# Antibody mutants against a Clostridia UPF0033 domain-containing protein

Target sequence: MIWELISFGEICPLPLLKAIEKYKKMEKGDVLKIVVDHSCSLKNIQEYFLKLNCSVEIDEVLNGVWEIYIKK

Starting heavy (HC) and light (LC) variable domains, each numbered sequentially: VH: EVQLVESGGGLVKPGGSLRLSCAASGFTFSDAEMNWVRQAPGKGLEWVGRIESKSSGSPTDYAAPVKGRFTISRDDSKNTLYLQMNSLKSEDTAVYYCTTIEEDEEEDIIYSYWGQGTLVTVSS VL: QSVLTQPPSVSGAPGQRVTISCTGSSSNPRRLGNVYWYQQLPGTAPKLIIYGIDKRASGVPDRFSASKSGPSASLAITGLQAEDEADYYCQSNRFKDGIGWVFGTGTKVTVL

Backbone model:
Amino acid sequence: MIWELISFGEICPLPLLKAIEKYKKMEKGDVLKIVVDHSCSLKNIQEYFLKLNCSVEIDEVLNGVWEIYIKK
Amino acid sequence: EVQLVESGGGLVKPGGSLRLSCAASGFTFSDAEMNWVRQAPGKGLEWVGRIESKSSGSPTDYAAPVKGRFTISRDDSKNTLYLQMNSLKSEDTAVYYCTTIEEDEEEDIIYSYWGQGTLVTVSS
Amino acid sequence: QSVLTQPPSVSGAPGQRVTISCTGSSSNPRRLGNVYWYQQLPGTAPKLIIYGIDKRASGVPDRFSASKSGPSASLAITGLQAEDEADYYCQSNRFKDGIGWVFGTGTKVTVL
Repeated sequence: MIWELISFGEICPLPLLKAIEKYKKMEKGDVLKIVVDHSCSLKNIQEYFLKLNCSVEIDEVLNGVWEIYIKK
Repeated sequence: EVQLVESGGGLVKPGGSLRLSCAASGFTFSDAEMNWVRQAPGKGLEWVGRIESKSSGSPTDYAAPVKGRFTISRDDSKNTLYLQMNSLKSEDTAVYYCTTIEEDEEEDIIYSYWGQGTLVTVSS
Repeated sequence: QSVLTQPPSVSGAPGQRVTISCTGSSSNPRRLGNVYWYQQLPGTAPKLIIYGIDKRASGVPDRFSASKSGPSASLAITGLQAEDEADYYCQSNRFKDGIGWVFGTGTKVTVL
């Protein structure tokens, strides 16, 4: 199952906190797609989920807009 | 100790079919995501597909070159992973490995296990 | 469709340092998430040596290290030894068009 979080115009730590809340509801093998437009959010989301040994893919889809994929 | 043992490889003509098996032991097979990876002679590693754990409903994903021709399944009562290969082409010639990654959450360590592979040759 | 590009070969004398690059494909080269590294000795199955970005797998000596910067990852082997002669592959995860793995093109390390 793919979960989505779109977080334009939001600054740290709000996108991370929302991502954590959705992640808790996910089942093993689900993927969370997060869209952010602030580099601080990209960094703290990546750091948090890498510490959990989650599989993470990052794609800059437009200049200054990132998609982050996290598999539980 | 963890073991993965592939079998079912052999010589097959183009357009033919073959079914590979991967016998697993030493871990809780039903909890594991299982992957197939192939390696053509003298070439690099190529991911073929995956099947997720039983508790996740065992969804599958495939690499583009094999999608629609290959089917991954699992029999958790027999601790066995399968790869059904149909409409085989010469470019499917490879050693096929089954592989899994296990996480030890207490030690924060990831383990990777691979079988020794089984050779599939597709030739006229 | 995605490709991780590695140099076909690198070489070094015993005791030297070699590095292997792993760069995302030209179609989407912007960032890498997790990067895994595998060692494949001749005639054997691959063995995981690095996971996450830079974590060594169990039993892997500390002369193996890895890093990532933007679209590129790098594996370094210091104190090169004869037993390090092998093929090395990077691997990343892809989720955009289904869940999967992408392997690098592979690098042969030669010990002179």

All structures and binding outcomes here come from computation, not from experiment.

## Around target Glu57 and Lys71

Does a mutant with aspartate in place of HC Glu33, leucine in place of HC Ile110 and tyrosine in place of LC Phe95 bind better than the starting design?

Prediction: No, far more poorly. No reliable complex emerges. HC Glu33 originally forms a salt bridge with target Lys71, which shorter aspartate may not reach. HC Ile110 rests against target Asn53, and LC Phe95 covers a patch including target Val31, Val56 and Tyr69.

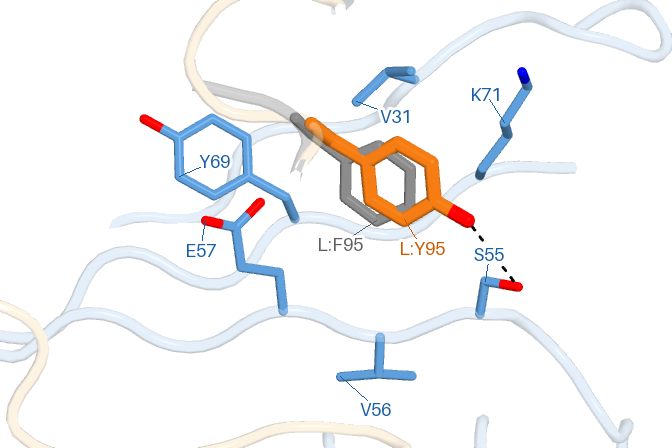
Tyrosine in place of LC Phe95 near target Val31, Tyr69 and Lys71, with the old side chain gray, the new orange and the target blue. Throughout, dashed lines are the polar contacts of just the one model drawn; the discussion ignores those that don't recur across predictions.

How would you categorise the predicted effect of glycine in place of HC Arg50 with tryptophan in place of LC Phe95?

Prediction: Strongly affinity-reducing. Removing HC Arg50 should relieve repulsion from target Lys71, yet the pose becomes uncertain. Glycine may loosen its loop, or tryptophan may crowd the patch.

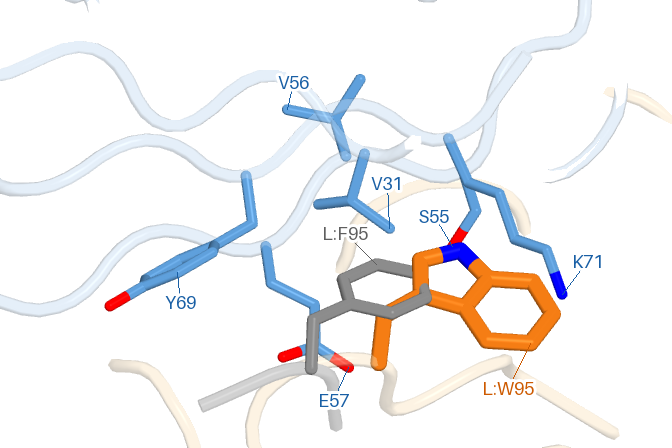
Tryptophan in place of LC Phe95, with target Val31, Val56 and Tyr69.

Would tyrosine in place of LC Arg30, glycine in place of LC Leu32, arginine in place of LC Lys55 and proline in place of LC Ile99 disrupt modelled binding?

Prediction: Yes, binding is disrupted. No dependable pose remains. The changes put at risk LC Lys55's hydrogen bond to target Asn53 and LC Ile99's packing against target Val31 and Lys71.

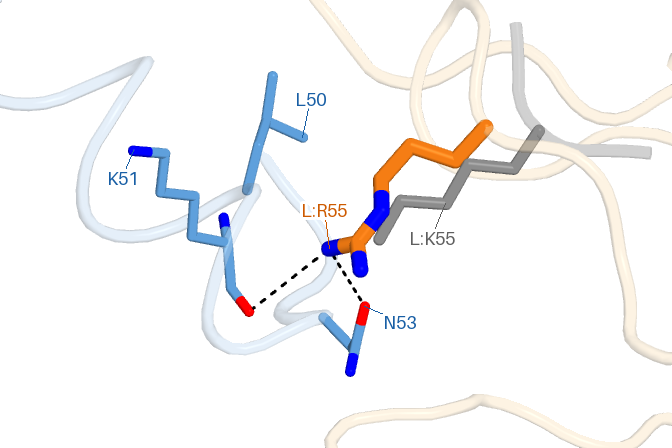
Arginine in place of LC Lys55, with target Leu50, Lys51 and Asn53.

Is a mutant with asparagine in place of HC Asp108, valine in place of HC Ile109, serine in place of LC Asn34 and leucine in place of LC Phe95 predicted to be stronger, weaker or unchanged?

Prediction: Stronger, and it becomes the parent sequence. HC Asn108 still bonds to target Asn53. LC Ser34 gives up packing but keeps hydrogen bonds to the backbone of target Cys54 and Val56. LC Leu95 covers the old patch except target Val31. Elsewhere, LC Lys68 gains a bond to target Gln46, while LC Ile99 loses its packing. Smaller side chains may seat the loops better, though no mutation is isolated.

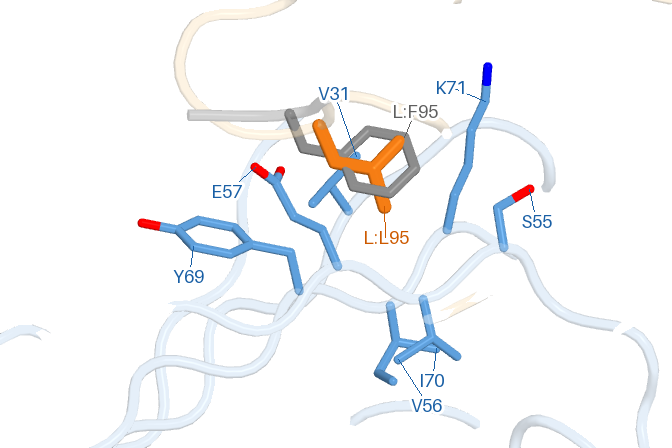
Leucine in place of LC Phe95, with target Val31, Glu57 and Tyr69.

## Along target Cys54 to Glu57

Do tyrosine in place of HC Arg50, proline in place of both HC Ser55 and LC Ser34, and serine in place of LC Asn93 sacrifice predicted strength?

Prediction: Yes, heavily. The mutant finds no clear placement. Proline lacks serine's hydroxyl and backbone NH, so it probably cannot reproduce LC Ser34's bonds to the target backbone. LC Asn93's bond to target Ser55 is also at stake.

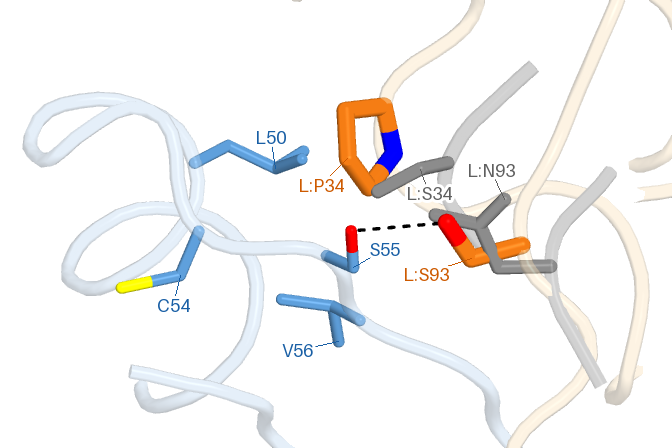
Proline in place of LC Ser34 and serine in place of LC Asn93, with target Cys54, Ser55 and Val56.

Do valine in place of LC Arg31 and tryptophan in place of LC Ser34 make a better binder than the parent sequence?

Prediction: No, a much poorer one, with an unresolved pose. Valine may fall short of target Leu42 and Ile58, where LC Arg31 lies, and tryptophan may be too bulky so near the target backbone.

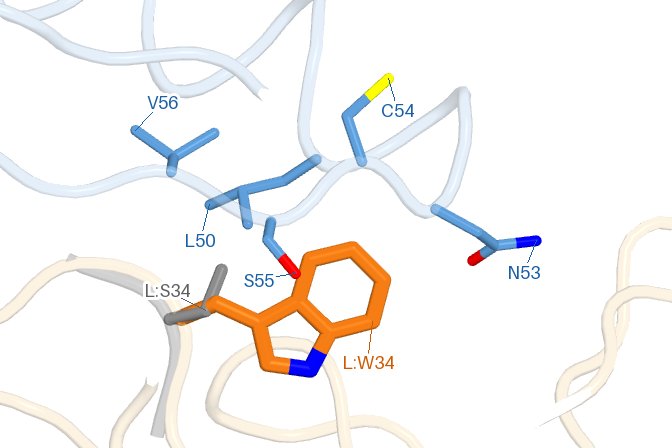
Tryptophan in place of LC Ser34, with target Leu50, Cys54 and Val56.

Which affinity category is expected for alanine in place of LC Pro29, tyrosine in place of LC Lys55 and glutamate in place of LC Leu95?

Prediction: Sharply affinity-reducing. No trustworthy complex forms. Glutamate would put negative charge on a partly hydrophobic patch beside target Glu57, and tyrosine may forfeit LC Lys55's bond to target Asn53.

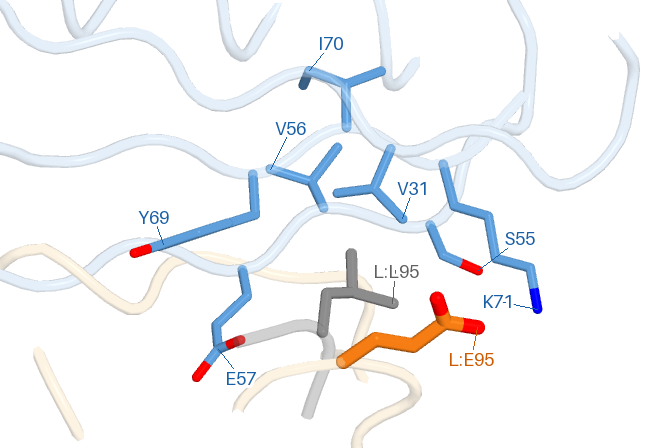
Glutamate in place of LC Leu95, overlaid on the parent pose, with target Val56, Glu57 and Tyr69.

Would aspartate in place of HC Ser55 and arginine in place of LC Asn93 disrupt modelled binding?

Prediction: No, they greatly enhance it, and both carry forward. HC Asp55 has no stable target contact, while LC Arg93 keeps the bond to target Ser55 but approaches like-charged target Lys71. Neither explains the gain directly. Elsewhere, LC Ile99 regains its packing and HC Glu52 settles against target Gly29, although HC Glu103 loses a bond to target Asn53.

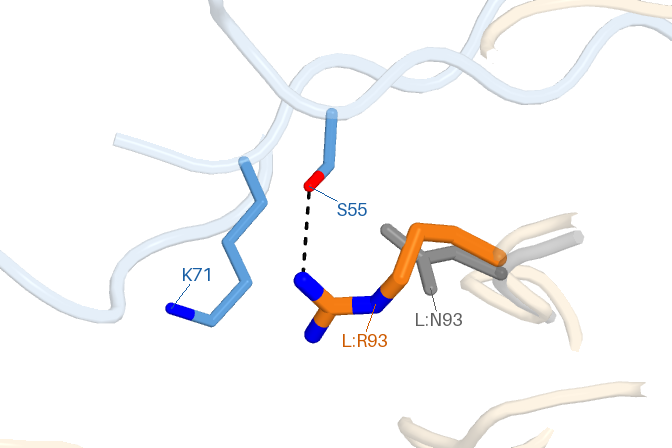
Arginine in place of LC Asn93, with target Ser55 and Lys71.

Do glutamine in place of HC Glu52, threonine in place of HC Asn108, phenylalanine in place of LC Ser34 and tyrosine in place of LC Arg93 make predicted binding stronger, weaker or unchanged?

Prediction: Far weaker, with no settled pose. Neutral glutamine cannot keep HC Glu52's salt bridge to target Lys71, and two aromatic rings may crowd the strand around target Ser55.

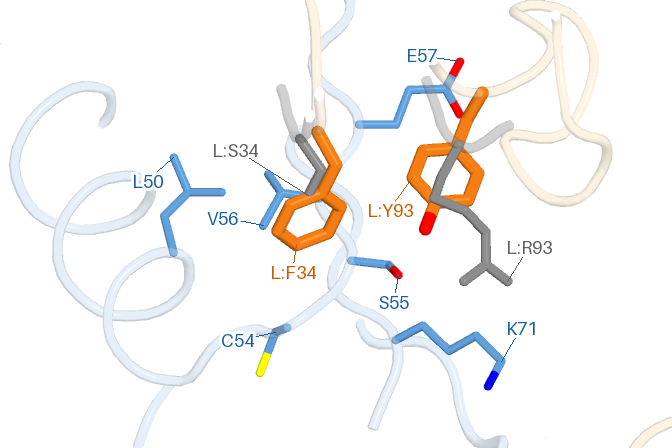
Phenylalanine in place of LC Ser34 and tyrosine in place of LC Arg93, overlaid on the parent pose, with target Ser55, Val56 and Lys71.

## Toward target Ile58 and Asp59

Do aspartate in place of HC Ser56, phenylalanine in place of LC Leu95 and proline in place of LC Lys96 cost predicted strength?

Prediction: Yes, a great deal. The placement is unreliable. LC Lys96 forms salt bridges with target Asp59 and Glu67 and a backbone bond to target Glu57, so proline is a plausible culprit. HC Ser56's bond to the backbone of target Lys28 may also suffer.

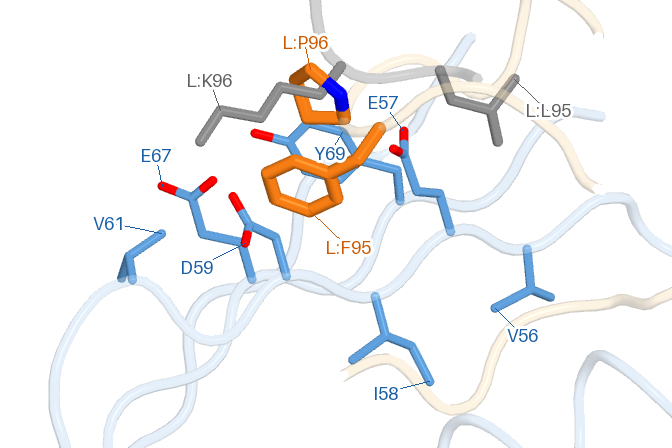
Phenylalanine in place of LC Leu95 and proline in place of LC Lys96, overlaid on the parent pose, with target Glu57, Asp59 and Glu67.

Is the mutant with arginine in place of LC Ser34 and serine in place of LC Arg93 a better binder than the parent sequence?

Prediction: No, it is far poorer and lacks a convincing pose. Arginine may not fit against the target backbone, and serine may be too short to hold target Ser55.

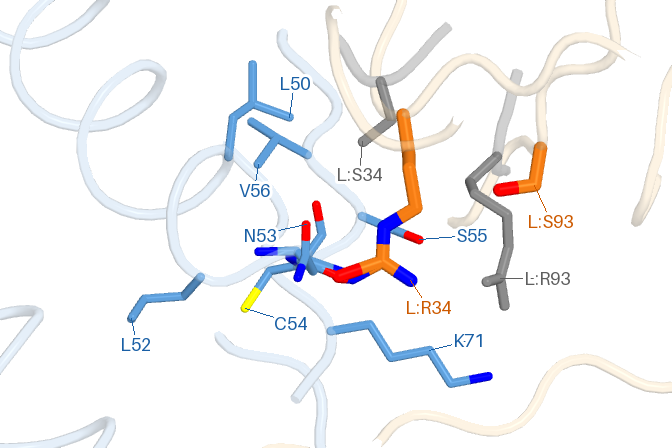
Arginine in place of LC Ser34 and serine in place of LC Arg93, with target Cys54, Ser55 and Val56.

How would you classify the computed effect of lysine in place of HC Glu33, leucine in place of HC Glu103 and methionine in place of LC Arg31?

Prediction: Severely affinity-reducing. The complex is poorly defined. Reversing the charge at HC 33 likely turns attraction to target Lys71 into repulsion, although methionine also alters the residue lying against target Leu42 and Ile58.

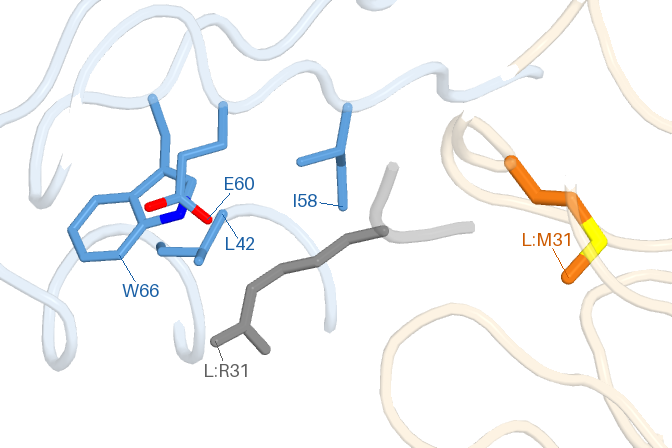
Methionine in place of LC Arg31, overlaid on the parent pose, with target Leu42, Ile58 and Trp66.

Would proline in place of HC Glu52, arginine in place of LC Leu32, isoleucine in place of LC Leu95 and serine in place of LC Lys96 disrupt modelled binding?

Prediction: Yes, badly. No credible pose survives, perhaps because the charges pairing with target Lys71, Asp59 and Glu67 disappear together.

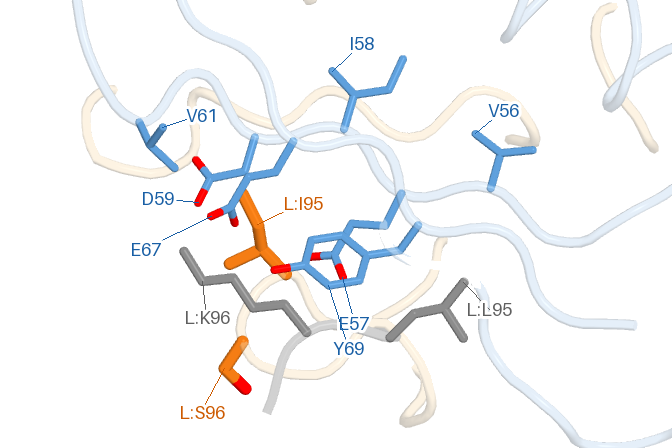
Isoleucine in place of LC Leu95 and serine in place of LC Lys96, overlaid on the parent pose, with target Asp59, Glu67 and Tyr69.

## Beside target Ser55 and Val56

With serine in place of both LC Pro29 and LC Gly100, and asparagine in place of LC Arg93, is predicted binding stronger, weaker or unchanged?

Prediction: Stronger, making this the parent sequence. LC Asn93 holds target Ser55 without putting positive charge near target Lys71, and LC Arg94 gains a salt bridge to target Glu57. Both may help, despite LC Ser34 losing its bond to target Cys54. The new serines make little or no target contact.

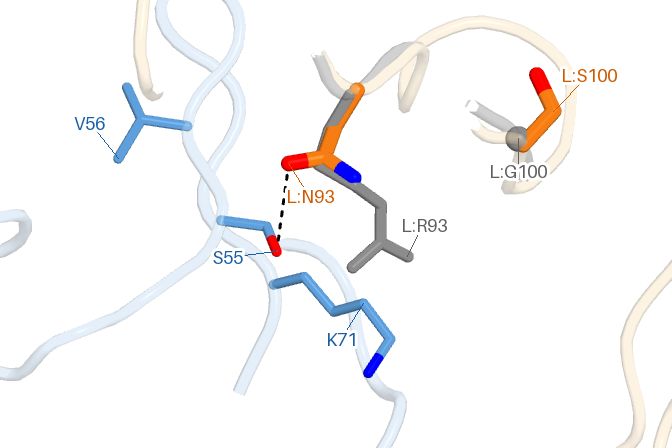
Asparagine in place of LC Arg93 and serine in place of LC Gly100, with target Ser55, Val56 and Lys71.

Do glycine in place of LC Ser34, arginine in place of LC Asn93 and phenylalanine in place of LC Leu95 sacrifice predicted strength?

Prediction: Yes, substantially. Glycine keeps only the backbone-to-backbone bond with target Val56. Phenylalanine reaches target Val31 but leaves target Val56 and Ile70, and LC Lys96 loses its bond to target Glu57. Arginine again nears target Lys71, but an earlier improved mutant tolerates that, so these losses may matter more.

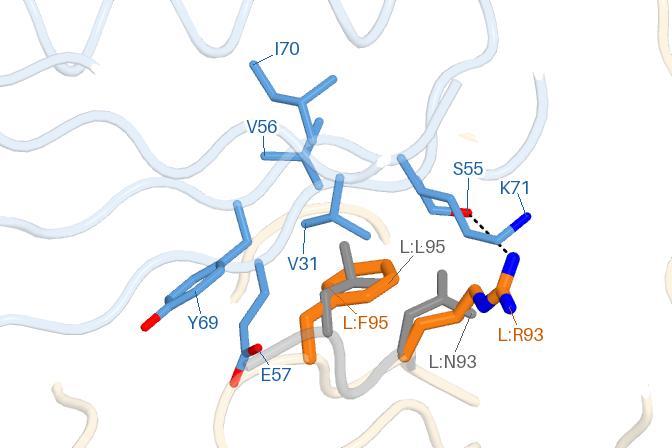
Phenylalanine in place of LC Leu95 and arginine in place of LC Asn93, with target Ser55, Val56 and Lys71.

Do tyrosine in place of HC Glu103, alanine in place of LC Gly33 and glycine in place of LC Ser34 make a better binder than the parent sequence?

Prediction: No, a poorer one. Tyrosine trades a hydrogen bond to target Asn53 for packing, alanine meets target Gln46 and Val56, and LC Arg31 gains a backbone bond to target Ile58. These apparently cannot offset the lost bonds, which include both from LC 34 to target Val56.

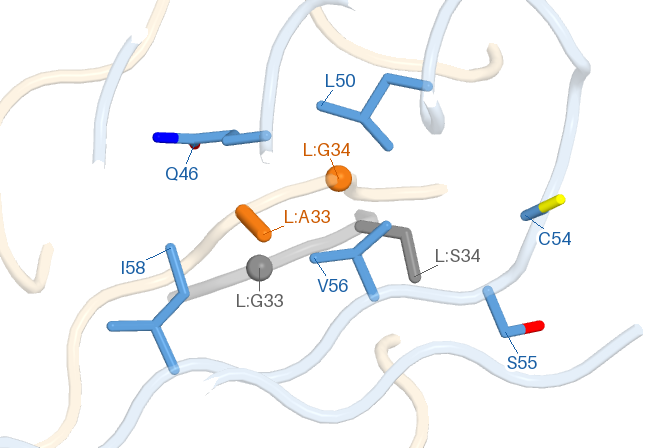
Alanine in place of LC Gly33 and glycine in place of LC Ser34, with target Gln46, Leu50 and Val56.

## What the target wants

The best design carries HC Asp55, Asn108 and Val109 with LC Ser29, Ser34, Leu95 and Ser100. It has a confidently modelled interface and is predicted to bind far better than the start.

Final sequence: VH: EVQLVESGGGLVKPGGSLRLSCAASGFTFSDAEMNWVRQAPGKGLEWVGRIESKDSGSPTDYAAPVKGRFTISRDDSKNTLYLQMNSLKSEDTAVYYCTTIEEDEEENVIYSYWGQGTLVTVSS VL: QSVLTQPPSVSGAPGQRVTISCTGSSSNSRRLGSVYWYQQLPGTAPKLIIYGIDKRASGVPDRFSASKSGPSASLAITGLQAEDEADYYCQSNRLKDGISWVFGTGTKVTVL

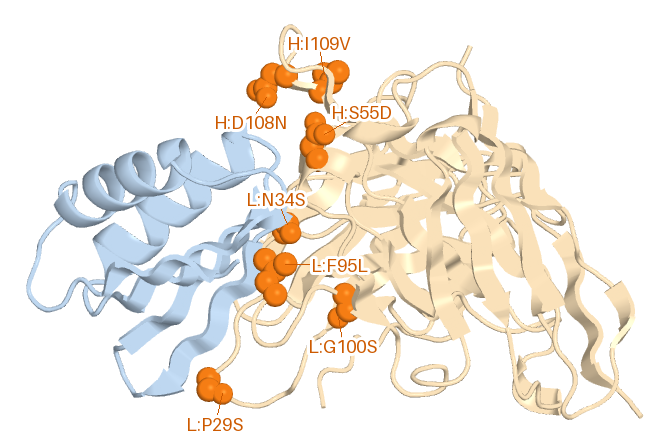
The final complex, with the target pale blue, the binder pale orange and side chains differing from the start as orange spheres.

Every mutant combines mutations, so individual preferences are inferences. The predictions favor gripping the target's Ser55–Glu57 stretch with a small hydrogen-bonding residue at LC 34, asparagine or arginine at LC 93, and leucine at LC 95. They also favor complementary charges: HC Glu33 and Glu52 for target Lys71, LC Arg94 for target Glu57, and LC Lys96 for target Asp59 and Glu67. Polar HC Glu103, HC Asn108 and LC Lys55 hold target Asn53, while LC Arg31 and Ile99 supply packing.

The predictions argue against glycine, proline or bulky residues at LC 34, against tyrosine, tryptophan or glutamate at LC 95, and against removing or reversing the salt-bridging charges.